# An antibody Fv against dynein light chain roadblock

The starting design was an antibody Fv lying across strands, loops and helices of its target, dynein light chain roadblock. Every structure and binding effect described here was computed, not measured.

Target: GTFPAEVEETLKRLQSQKGVQGIIVVNTEGIPIKSTMDNPTTTQYANLMHNFILKARSTVREIDPQNDLTFLRIRSKKNEIMVAPDKDYFLIVIQNPTE

Starting design: VH: QVQLVQSGAEVKKPGASVKVSCKAFGYTFTSRSIHWVRQAPGQGLEWVGWILIKFGVIRYAQKFQGRVTMTRDTSISTAYMELSRLRSDDTAVYYCARDISKDPAWYMDYWGQGTMVTVSS VL: DIQMTQSPSSVSASVGDRVTIACQASQSIGNYLNWYQQRPGKAPQLLIYKASKLHSGVPSRFSGSGSGTDFTLTINSLQPEDFATYYCQQISSKSYTFGGGTKLEIK

Co-folded model of the target and the binder:
Amino acid sequence: GTFPAEVEETLKRLQSQKGVQGIIVVNTEGIPIKSTMDNPTTTQYANLMHNFILKARSTVREIDPQNDLTFLRIRSKKNEIMVAPDKDYFLIVIQNPTE
Amino acid sequence: QVQLVQSGAEVKKPGASVKVSCKAFGYTFTSRSIHWVRQAPGQGLEWVGWILIKFGVIRYAQKFQGRVTMTRDTSISTAYMELSRLRSDDTAVYYCARDISKDPAWYMDYWGQGTMVTVSS
Amino acid sequence: DIQMTQSPSSVSASVGDRVTIACQASQSIGNYLNWYQQRPGKAPQLLIYKASKLHSGVPSRFSGSGSGTDFTLTINSLQPEDFATYYCQQISSKSYTFGGGTKLEIK
């Protein structure tokens, strides 16, 4: 699928391992398809982020039914979580915070 | 029905590189990951890494970090593993295997026939 | 990395016997444990995933049990085709690790 440029750049950085803590691919039901992280951590992120992503998507659509979520970013003190919906999946990237 | 067919045996000298291919049949190539596992003669199985085909996301075992590269060509349903700076203890059969996630468990359900890589002076 | 220790390293048994193979992890891996069978000259094949679940097409004489650090593969009523080497594999950490294998020989 096609992702925003920032997500594509982050996937390229995975090869160099610069600033990426982990990548998790989750299906529409919230089940992790694959992860660069250990299983307990993967399960934690997948469970928590699935409900949040669905709510974010529905919020965008409720505000404007002609719109759709393409990119979600959550920045915290210790990391940044980026989410990009794909046709059948959600790509979740955990990376170092960017200032 | 599902089948993984690997490239033929290779003989290499120390310091060279080898690139093994794994062509997939009987399923949607981009829907799964491919693992690479090696087995030295008379020895056990050693996990080398995996590639998630759709997105090109990779994970290598720490032992191989810096020497292994896993890629794929989705137009011909083929995964590749390249191992560089070969040493005699890299002599092994290299397997590719398809993985499947089920109720957060990842396991390798179909394996290729193996590719013998021999590293000798 | 999580080390996986299999025992015994080899076992000889007769057709019809019950065989038990052990696998111990160096730290808790929950139920993130798979079992594979490798017949001589062949690629490995999946037997058990998630410690106790049989893969499709695997005979019911195979069973898996355990959680945490101690796991067991049991073969009831051993058959001639069960001559093989058996490997456990943990998938809890970021690096998947196999046990050293248990070679089963049929008398």
């Amino acid at each position: 699928g096609t992702f925003p440029a920032e997500v594509e750049e982050t996937l390229k950085r995975l090869q160099s391992q610069k600033g990426v803590q982990g990548i998790i691919v989750v299906n529409t039901e919230g089940i992790p398809i694959k992860s660069t992280m250990d299983n307990p951590t993967t399960t934690q992120y997948a469970n928590l982020m699935h409900n949040f992503i669905l709510k974010a998507r529905s919020t965008v659509r409720e505000i404007d039914p002609q719109n759709d979520l393409t990119f979600l970013r959550i920045r915290s003190k210790k990391n940044e979580i980026m989410v990009a919906p794909d046709k059948d999946y959600f790509l979740i990237v955990i990376q170092n915070p960017t200032e | 029905q599902v089948q993984l067919v690997q490239s033929g045996a290779e003989v290499k000298k120390p310091g060279a590189s080898v690139k093994v291919s794994c062509k997939a049949f009987g399923y949607t190539f981009t829907s799964r990951s491919i693992h690479w596992v090696r087995q030295a003669p008379g020895q056990g199985l050693e996990w080398v890494g995996w590639i998630l085909i759709k997105f090109g996301v990779i994970r290598y075992a720490q032992k191989f970090q810096g020497r292994v590269t896993m890629t794929r060509d989705t137009s011909i349903s083929t995964a590749y593993m390249e191992l560089s700076r070969l040493r005699s203890d890299d002599t092994a059969v290299y397997y590719c295997a398809r993985d499947i996630s089920k109720d957060p468990a990842w396991y390798m359900d179909y394996w290729g026939q193996g590719t013998m890589v021999t590293v000798s002076s | 990395d999580i080390q996986m220790t299999q025992s015994p390293s080899s076992v000889s048994a007769s057709v019809g016997d019950r065989v038990t193979i052990a696998c111990q992890a160096s730290q808790s891996i929950g139920n993130y444990l798979n079992w594979y069978q490798q017949r001589p000259g062949k690629a490995p094949q999946l037997l058990i995933y998630k410690a106790s679940k049989l893969h499709s097409g695997v005979p019911s004489r195979f069973s898996g049990s355990g959680s945490g650090t101690d796991f067991t593969l049991t073969i009831n009523s051993l058959q001639p085709e069960d001559f093989a080497t058996y490997y456990c594999q943990q998938i809890s950490s970021k690096s998947y690790t196999f046990g050293g294998g248990t070679k089963l020989e049929i008398k």

Numbering runs sequentially along each chain. Heavy Ser33, His35, Trp50, Leu52, Asp99 and Trp106 surrounded target Lys34, with Asp99 supplying a salt bridge. Heavy Phe55 and Val57 covered a largely hydrophobic patch including target Ile23 and Val25, while the light chain met the target from Thr36 to Asn39.

## 1. Heavy Ser33→Tyr

Heavy Ser33→Tyr ranked far worse than the starting design, the initial baseline. The serine had rested against target Lys34, and the variant had no reliable pose. An aromatic ring probably overcrowded the lysine's surroundings.

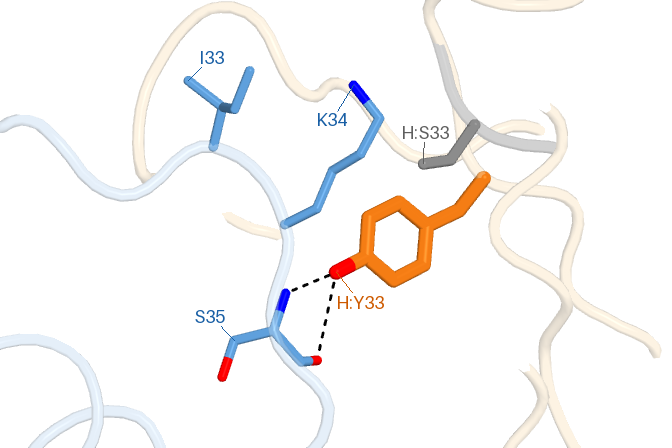
Heavy Ser33→Tyr, with the old side chain gray, the new one orange, and target Ile33, Lys34 and Ser35 blue. The close-ups each come from a single predicted structure, whose polar contacts are dashed; the text goes by what most predictions agree on, which may be fewer bonds.

## 2. Heavy Leu52→Ser / heavy Arg59→Met / light Lys94→Asn

Predicted affinity decreased sharply with heavy Leu52→Ser / heavy Arg59→Met / light Lys94→Asn. The leucine had covered target Val25 and Lys34, the arginine had grazed target Thr36, and the lysine had lain along target Thr36 to Asp38. No convincing complex emerged. Lost packing may be responsible, but no single edit can be blamed.

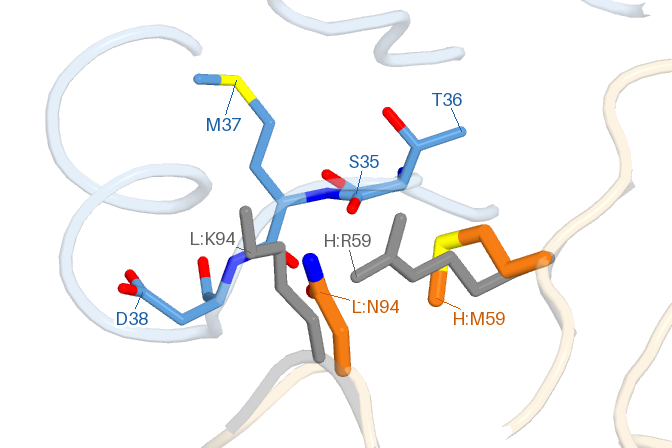
Light Lys94→Asn / heavy Arg59→Met, overlaid on the baseline pose beside target Ser35 to Asp38.

## 3. Heavy Asp99→Tyr / light Tyr32→Ser / light Ile91→Ser

Heavy Asp99→Tyr / light Tyr32→Ser / light Ile91→Ser greatly underperformed the baseline in silico. The aspartate had paired with target Lys34, and both light residues had contacted target Asn39, the isoleucine through its backbone. The variant's placement was uncertain, perhaps because two anchor points were disturbed together.

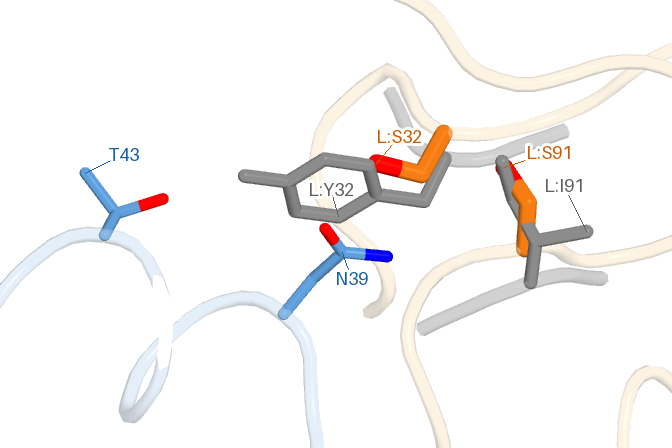
Light Tyr32→Ser / Ile91→Ser, superposed on the baseline pose near target Asn39 and Thr43.

## 4. Heavy Ser33→Asp

With heavy Ser33→Asp, the design ranked far worse. An acid beside target Lys34 looks attractive, yet the serine's contact gave way to an unresolved pose. Since tyrosine also fared badly, this position may need a small, neutral side chain.

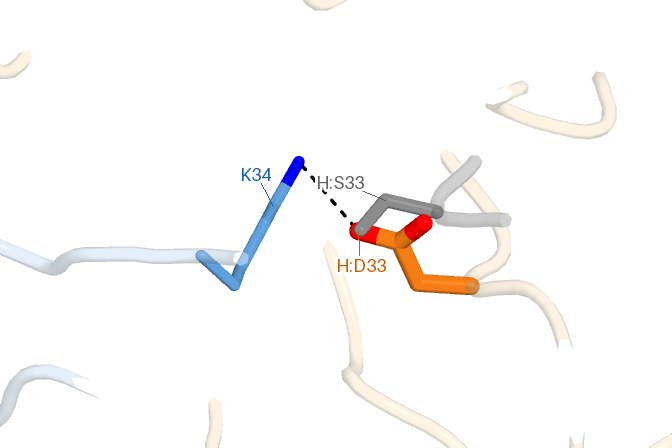
Heavy Ser33→Asp beside target Lys34.

## 5. Light Ser92→Thr

Light Ser92→Thr decreased predicted affinity. The serine had shared a backbone-to-backbone hydrogen bond with target Asn39. Threonine could in principle keep that bond, but the variant could not be placed reliably. Branching near the backbone may have disturbed the loop.

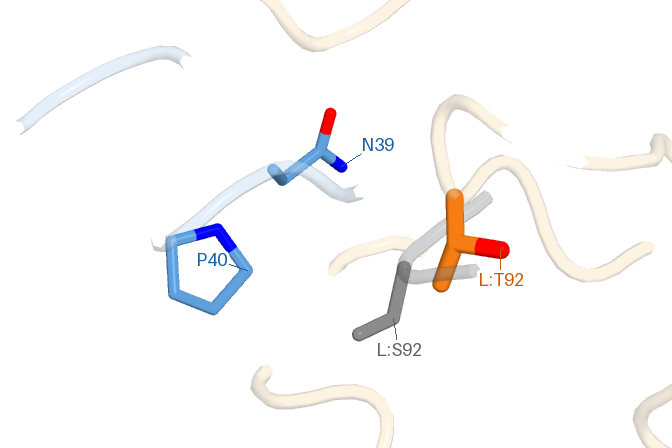
Light Ser92→Thr near target Asn39 and Pro40.

## 6. Heavy Lys54→Met / Gly56→Trp / Arg59→Asp

Heavy Lys54→Met / Gly56→Trp / Arg59→Asp ranked far below the baseline. The lysine had formed a salt bridge with target Asp86, the glycine backbone had bonded to target Gln15, and the arginine had brushed target Thr36. With no dependable pose, lost positive charge and added bulk both remained plausible causes.

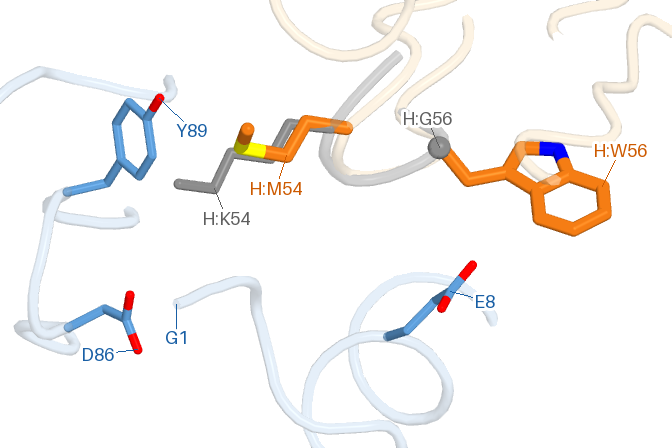
Heavy Lys54→Met / Gly56→Trp with target Gly1, Glu8, Asp86 and Tyr89.

## 7. Heavy Lys54→Asp

Heavy Lys54→Asp brought a large decrease in predicted affinity. Besides pairing with target Asp86, the lysine had leaned on target Tyr89. The variant found no clear orientation, plausibly because a short acid would repel the target's carboxylate and offer less packing surface.

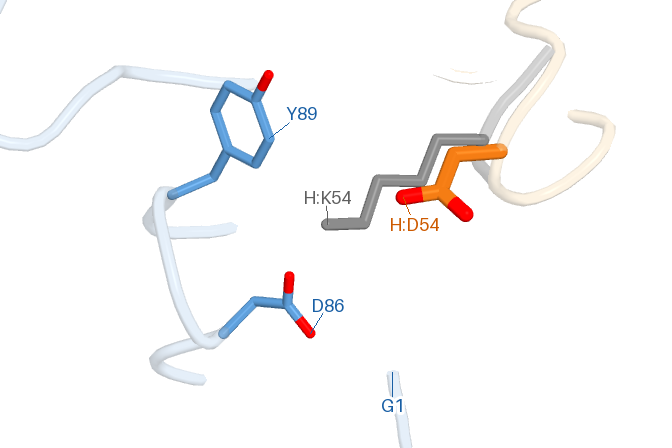
Heavy Lys54→Asp, laid onto the baseline pose near target Gly1, Asp86 and Tyr89.

## 8. Heavy Val57→Leu

Heavy Val57→Leu ranked better and became the baseline. Valine had touched target Leu14 and Ile23; leucine kept Ile23 and reached target Gln15 and Thr36, suggesting that the longer side chain fitted this surface better.

Neighbouring contacts shifted too. The heavy Ile58 backbone gained a hydrogen bond to target Gln15, and heavy Phe55 exchanged target Phe3 for Val7 and Leu11. Heavy Trp50 lost target Thr36, and heavy Lys54 lost its bridge to target Asp86.

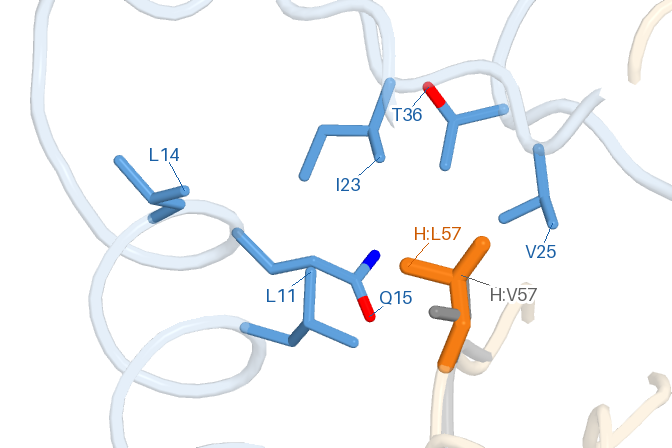
Heavy Val57→Leu among target Leu14, Gln15, Ile23 and Thr36.

## 9. Light Tyr96→Glu

Light Tyr96→Glu underperformed the new baseline in silico. Tyrosine had only skimmed target Lys34, and glutamate made no lasting target contact despite its complementary charge. Heavy Lys54 gained a salt bridge to target Asp88, while heavy Phe55 left target Asp86. An unpaired charge near the interface may have been the cost.

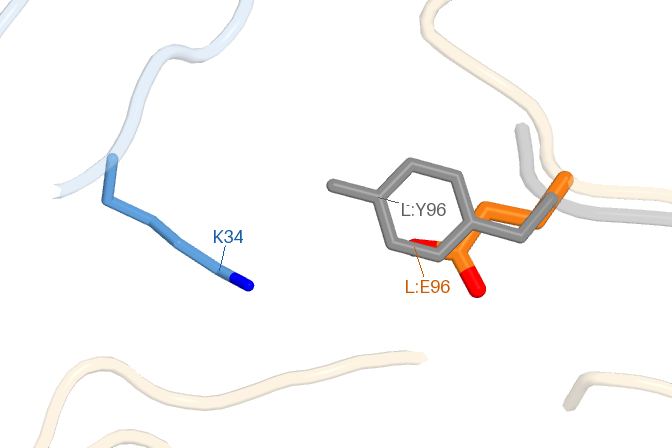
Light Tyr96→Glu near target Lys34.

## 10. Heavy Asp103→Leu

Predicted affinity decreased steeply with heavy Asp103→Leu. The aspartate had made only marginal contact with target Ile31, yet the variant lacked a trustworthy pose. The contacts do not explain so large an effect.

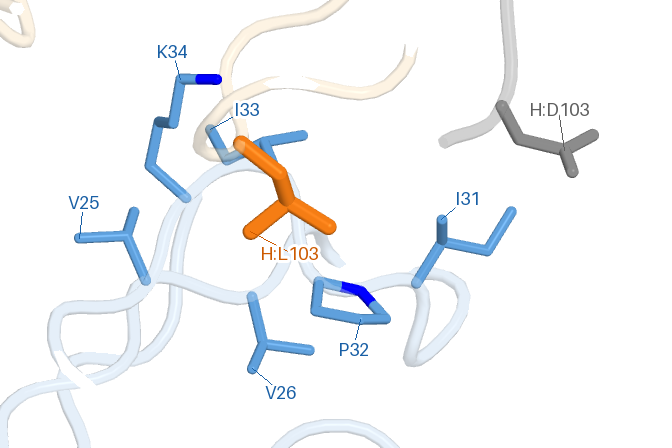
Heavy Asp103→Leu, overlaid on the baseline pose beside target Ile31 to Lys34.

## 11. Heavy Trp106→Asp

Heavy Trp106→Asp increased predicted affinity and was carried forward. Tryptophan had spread over target Pro32, Lys34, Asn39 and Thr42. Aspartate contacted only Lys34, but added a salt bridge to it. Pairing that charge apparently outweighed the lost aromatic packing.

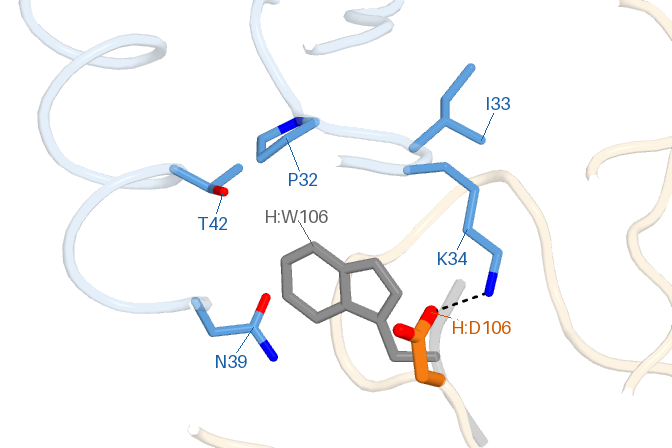
Heavy Trp106→Asp with target Pro32, Lys34, Asn39 and Thr42.

## 12. Light Tyr32→Ser

Light Tyr32→Ser ranked far worse than the updated baseline. The tyrosine had lain against target Asn39 and Pro40 and hydrogen-bonded to target Thr43. Serine was probably too short for either role, and the modelled complex was poorly defined.

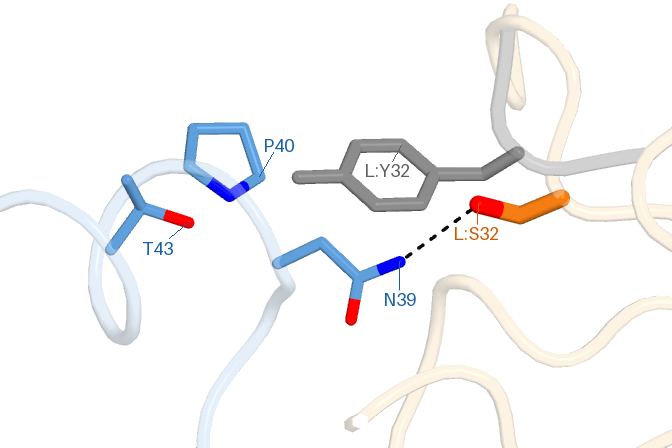
Light Tyr32→Ser facing target Asn39, Pro40 and Thr43.

## 13. Heavy Leu57→Asp / Arg59→Phe / Pro104→Asn

Heavy Leu57→Asp / Arg59→Phe / Pro104→Asn underperformed by a wide margin in silico. The leucine had covered target Ile23, the arginine by now bonded to the backbones of target Ser35 and Met37, and the proline had met target Pro32. No firm pose resulted. Charge on a hydrophobic patch or lost hydrogen bonds could each have contributed.

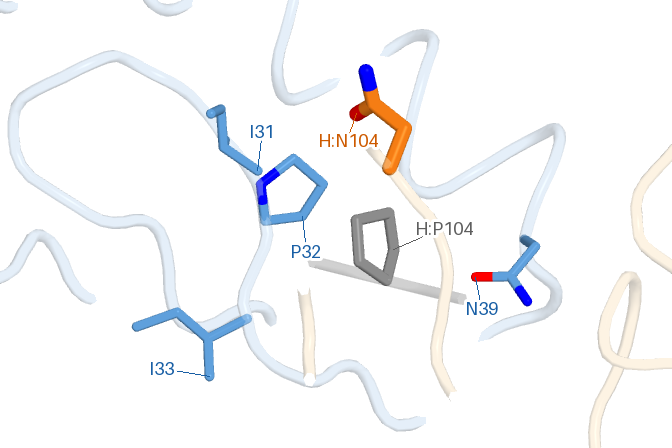
Heavy Pro104→Asn, superposed on the baseline pose near target Ile31, Pro32, Ile33 and Asn39.

## 14. Light Ser92→Ile

Light Ser92→Ile greatly decreased predicted affinity. Isoleucine kept the backbone bond to target Asn39 and added contact with target Pro40, while light Lys94 gained a bond to that asparagine. However, heavy Arg59 lost both bonds to the target backbone, and heavy Asp106 lost its packing against target Lys34. As with threonine, a β-branched residue may have unsettled the fit.

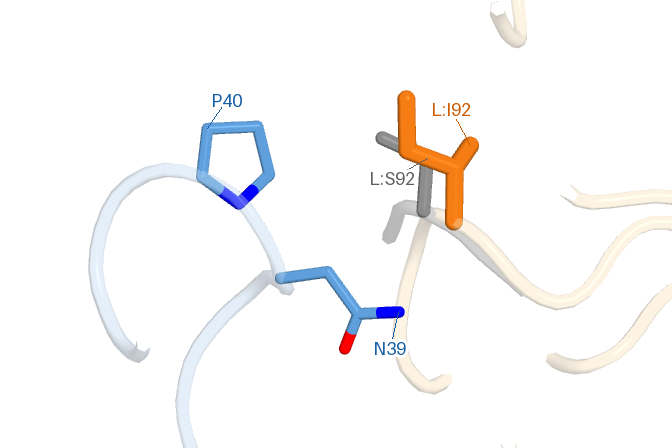
Light Ser92→Ile beside target Asn39 and Pro40.

## 15. Heavy Pro104→Leu

Heavy Pro104→Leu outperformed the baseline in silico and replaced it. Proline had touched only target Pro32. Leucine, which has the amide hydrogen that proline lacks, made a backbone-to-backbone bond with that residue and extended its packing to target Ile33, Lys34, Asn39 and Thr42. These gains presumably outweighed the packing lost by heavy Asp106 on target Lys34 and light Tyr32 on target Pro40.

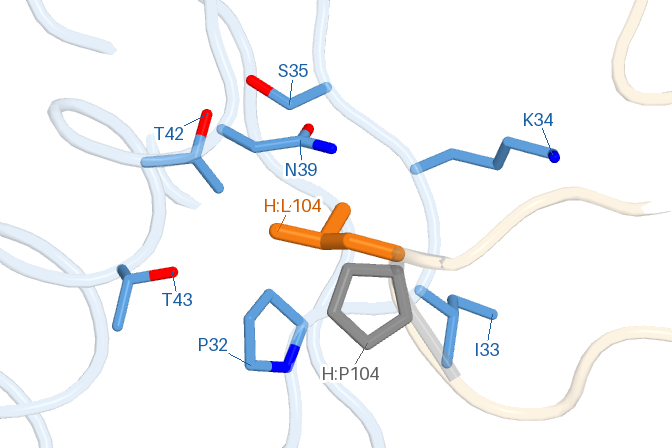
Heavy Pro104→Leu among target Pro32, Ile33, Lys34, Asn39 and Thr42.

## 16. Heavy Asp103→Tyr

The variant carrying heavy Asp103→Tyr ranked far worse. Aspartate had merely brushed target Ile31, Pro32 and Ile33, and tyrosine left the pose in doubt. Again the contacts explain little, although two poor results with bulkier, uncharged residues suggest that the aspartate supported the loop's shape.

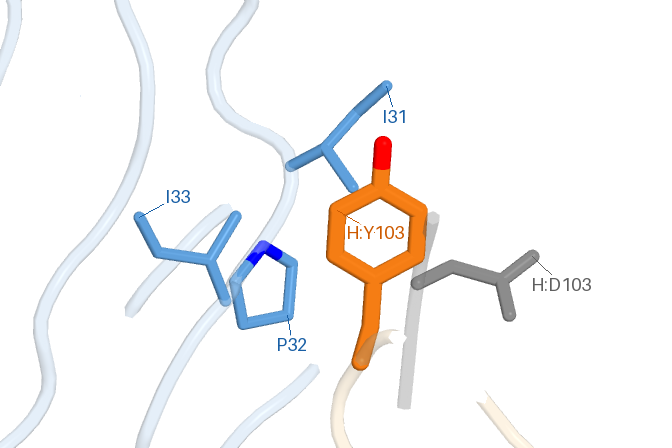
Heavy Asp103→Tyr near target Ile31, Pro32 and Ile33.

## 17. Heavy Arg32→Gly / heavy Phe55→Leu / light Ser93→His

Predicted affinity increased with heavy Arg32→Gly / heavy Phe55→Leu / light Ser93→His, and all three were kept. Heavy position 32 had no stable target contact before or after. Heavy Leu55 retained target Leu11 and Val25, gave up Val7, Asp86 and Tyr89, and picked up Phe3.

Light His93 rested on target Asp38 and Pro40, where serine had scarcely reached Asp38. Light Lys94 traded its packing on target Met37 and Asp38 for a backbone hydrogen bond to the latter. Either region could explain the gain, since no edit was tested alone.

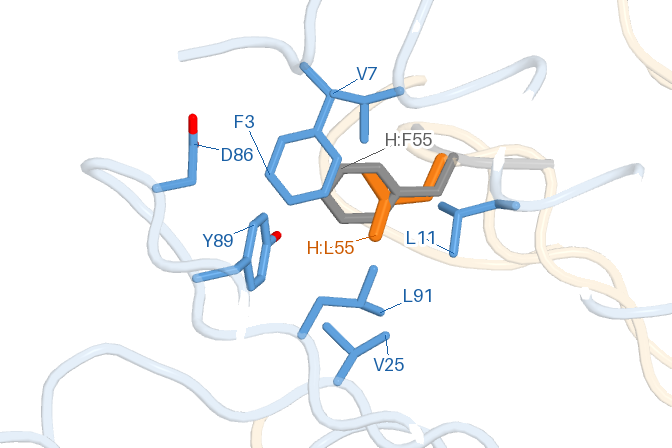
Heavy Phe55→Leu among target Phe3, Val7, Leu11, Val25, Asp86 and Tyr89.

## The best design and what the predictions favor

Variant 17 was the best overall and ranked far better than the start. It carried heavy Arg32→Gly / Phe55→Leu / Val57→Leu / Pro104→Leu / Trp106→Asp and light Ser93→His.

Final design: VH: QVQLVQSGAEVKKPGASVKVSCKAFGYTFTSGSIHWVRQAPGQGLEWVGWILIKLGLIRYAQKFQGRVTMTRDTSISTAYMELSRLRSDDTAVYYCARDISKDLADYMDYWGQGTMVTVSS VL: DIQMTQSPSSVSASVGDRVTIACQASQSIGNYLNWYQQRPGKAPQLLIYKASKLHSGVPSRFSGSGSGTDFTLTINSLQPEDFATYYCQQISHKSYTFGGGTKLEIK

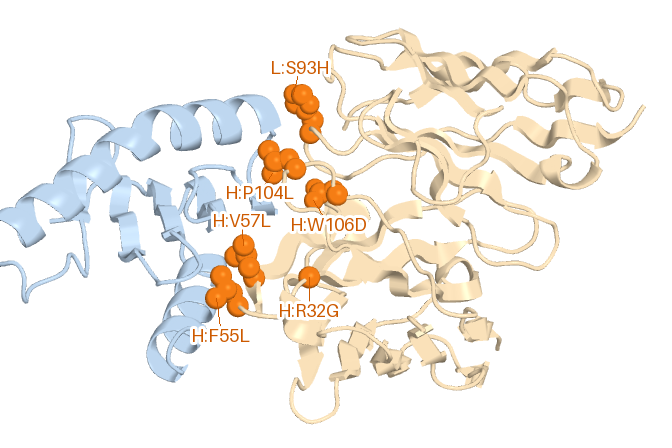
The final complex, with the target pale blue, the binder pale orange, and side chains that differ from the start as orange spheres.

The predictions favor a binder that encloses target Lys34, with acids at heavy 99 and 106 and hydrophobic walls from heavy Trp50, Leu52 and Leu104. They favor leucine at heavy 57 over target Ile23 and, less certainly, at heavy 55 over target Val25. Basic residues suit heavy 54 and 59, which ended up paired with target Asp88 and Asp38, respectively. Around target Asn39, they favor light Tyr32 and backbone hydrogen bonds from light 91 and 92.

They argue against bulk or negative charge at heavy 33, acids at heavy 54 or light 96, β-branching at light 92, a short side chain at light 32, and large uncharged replacements for heavy Asp103.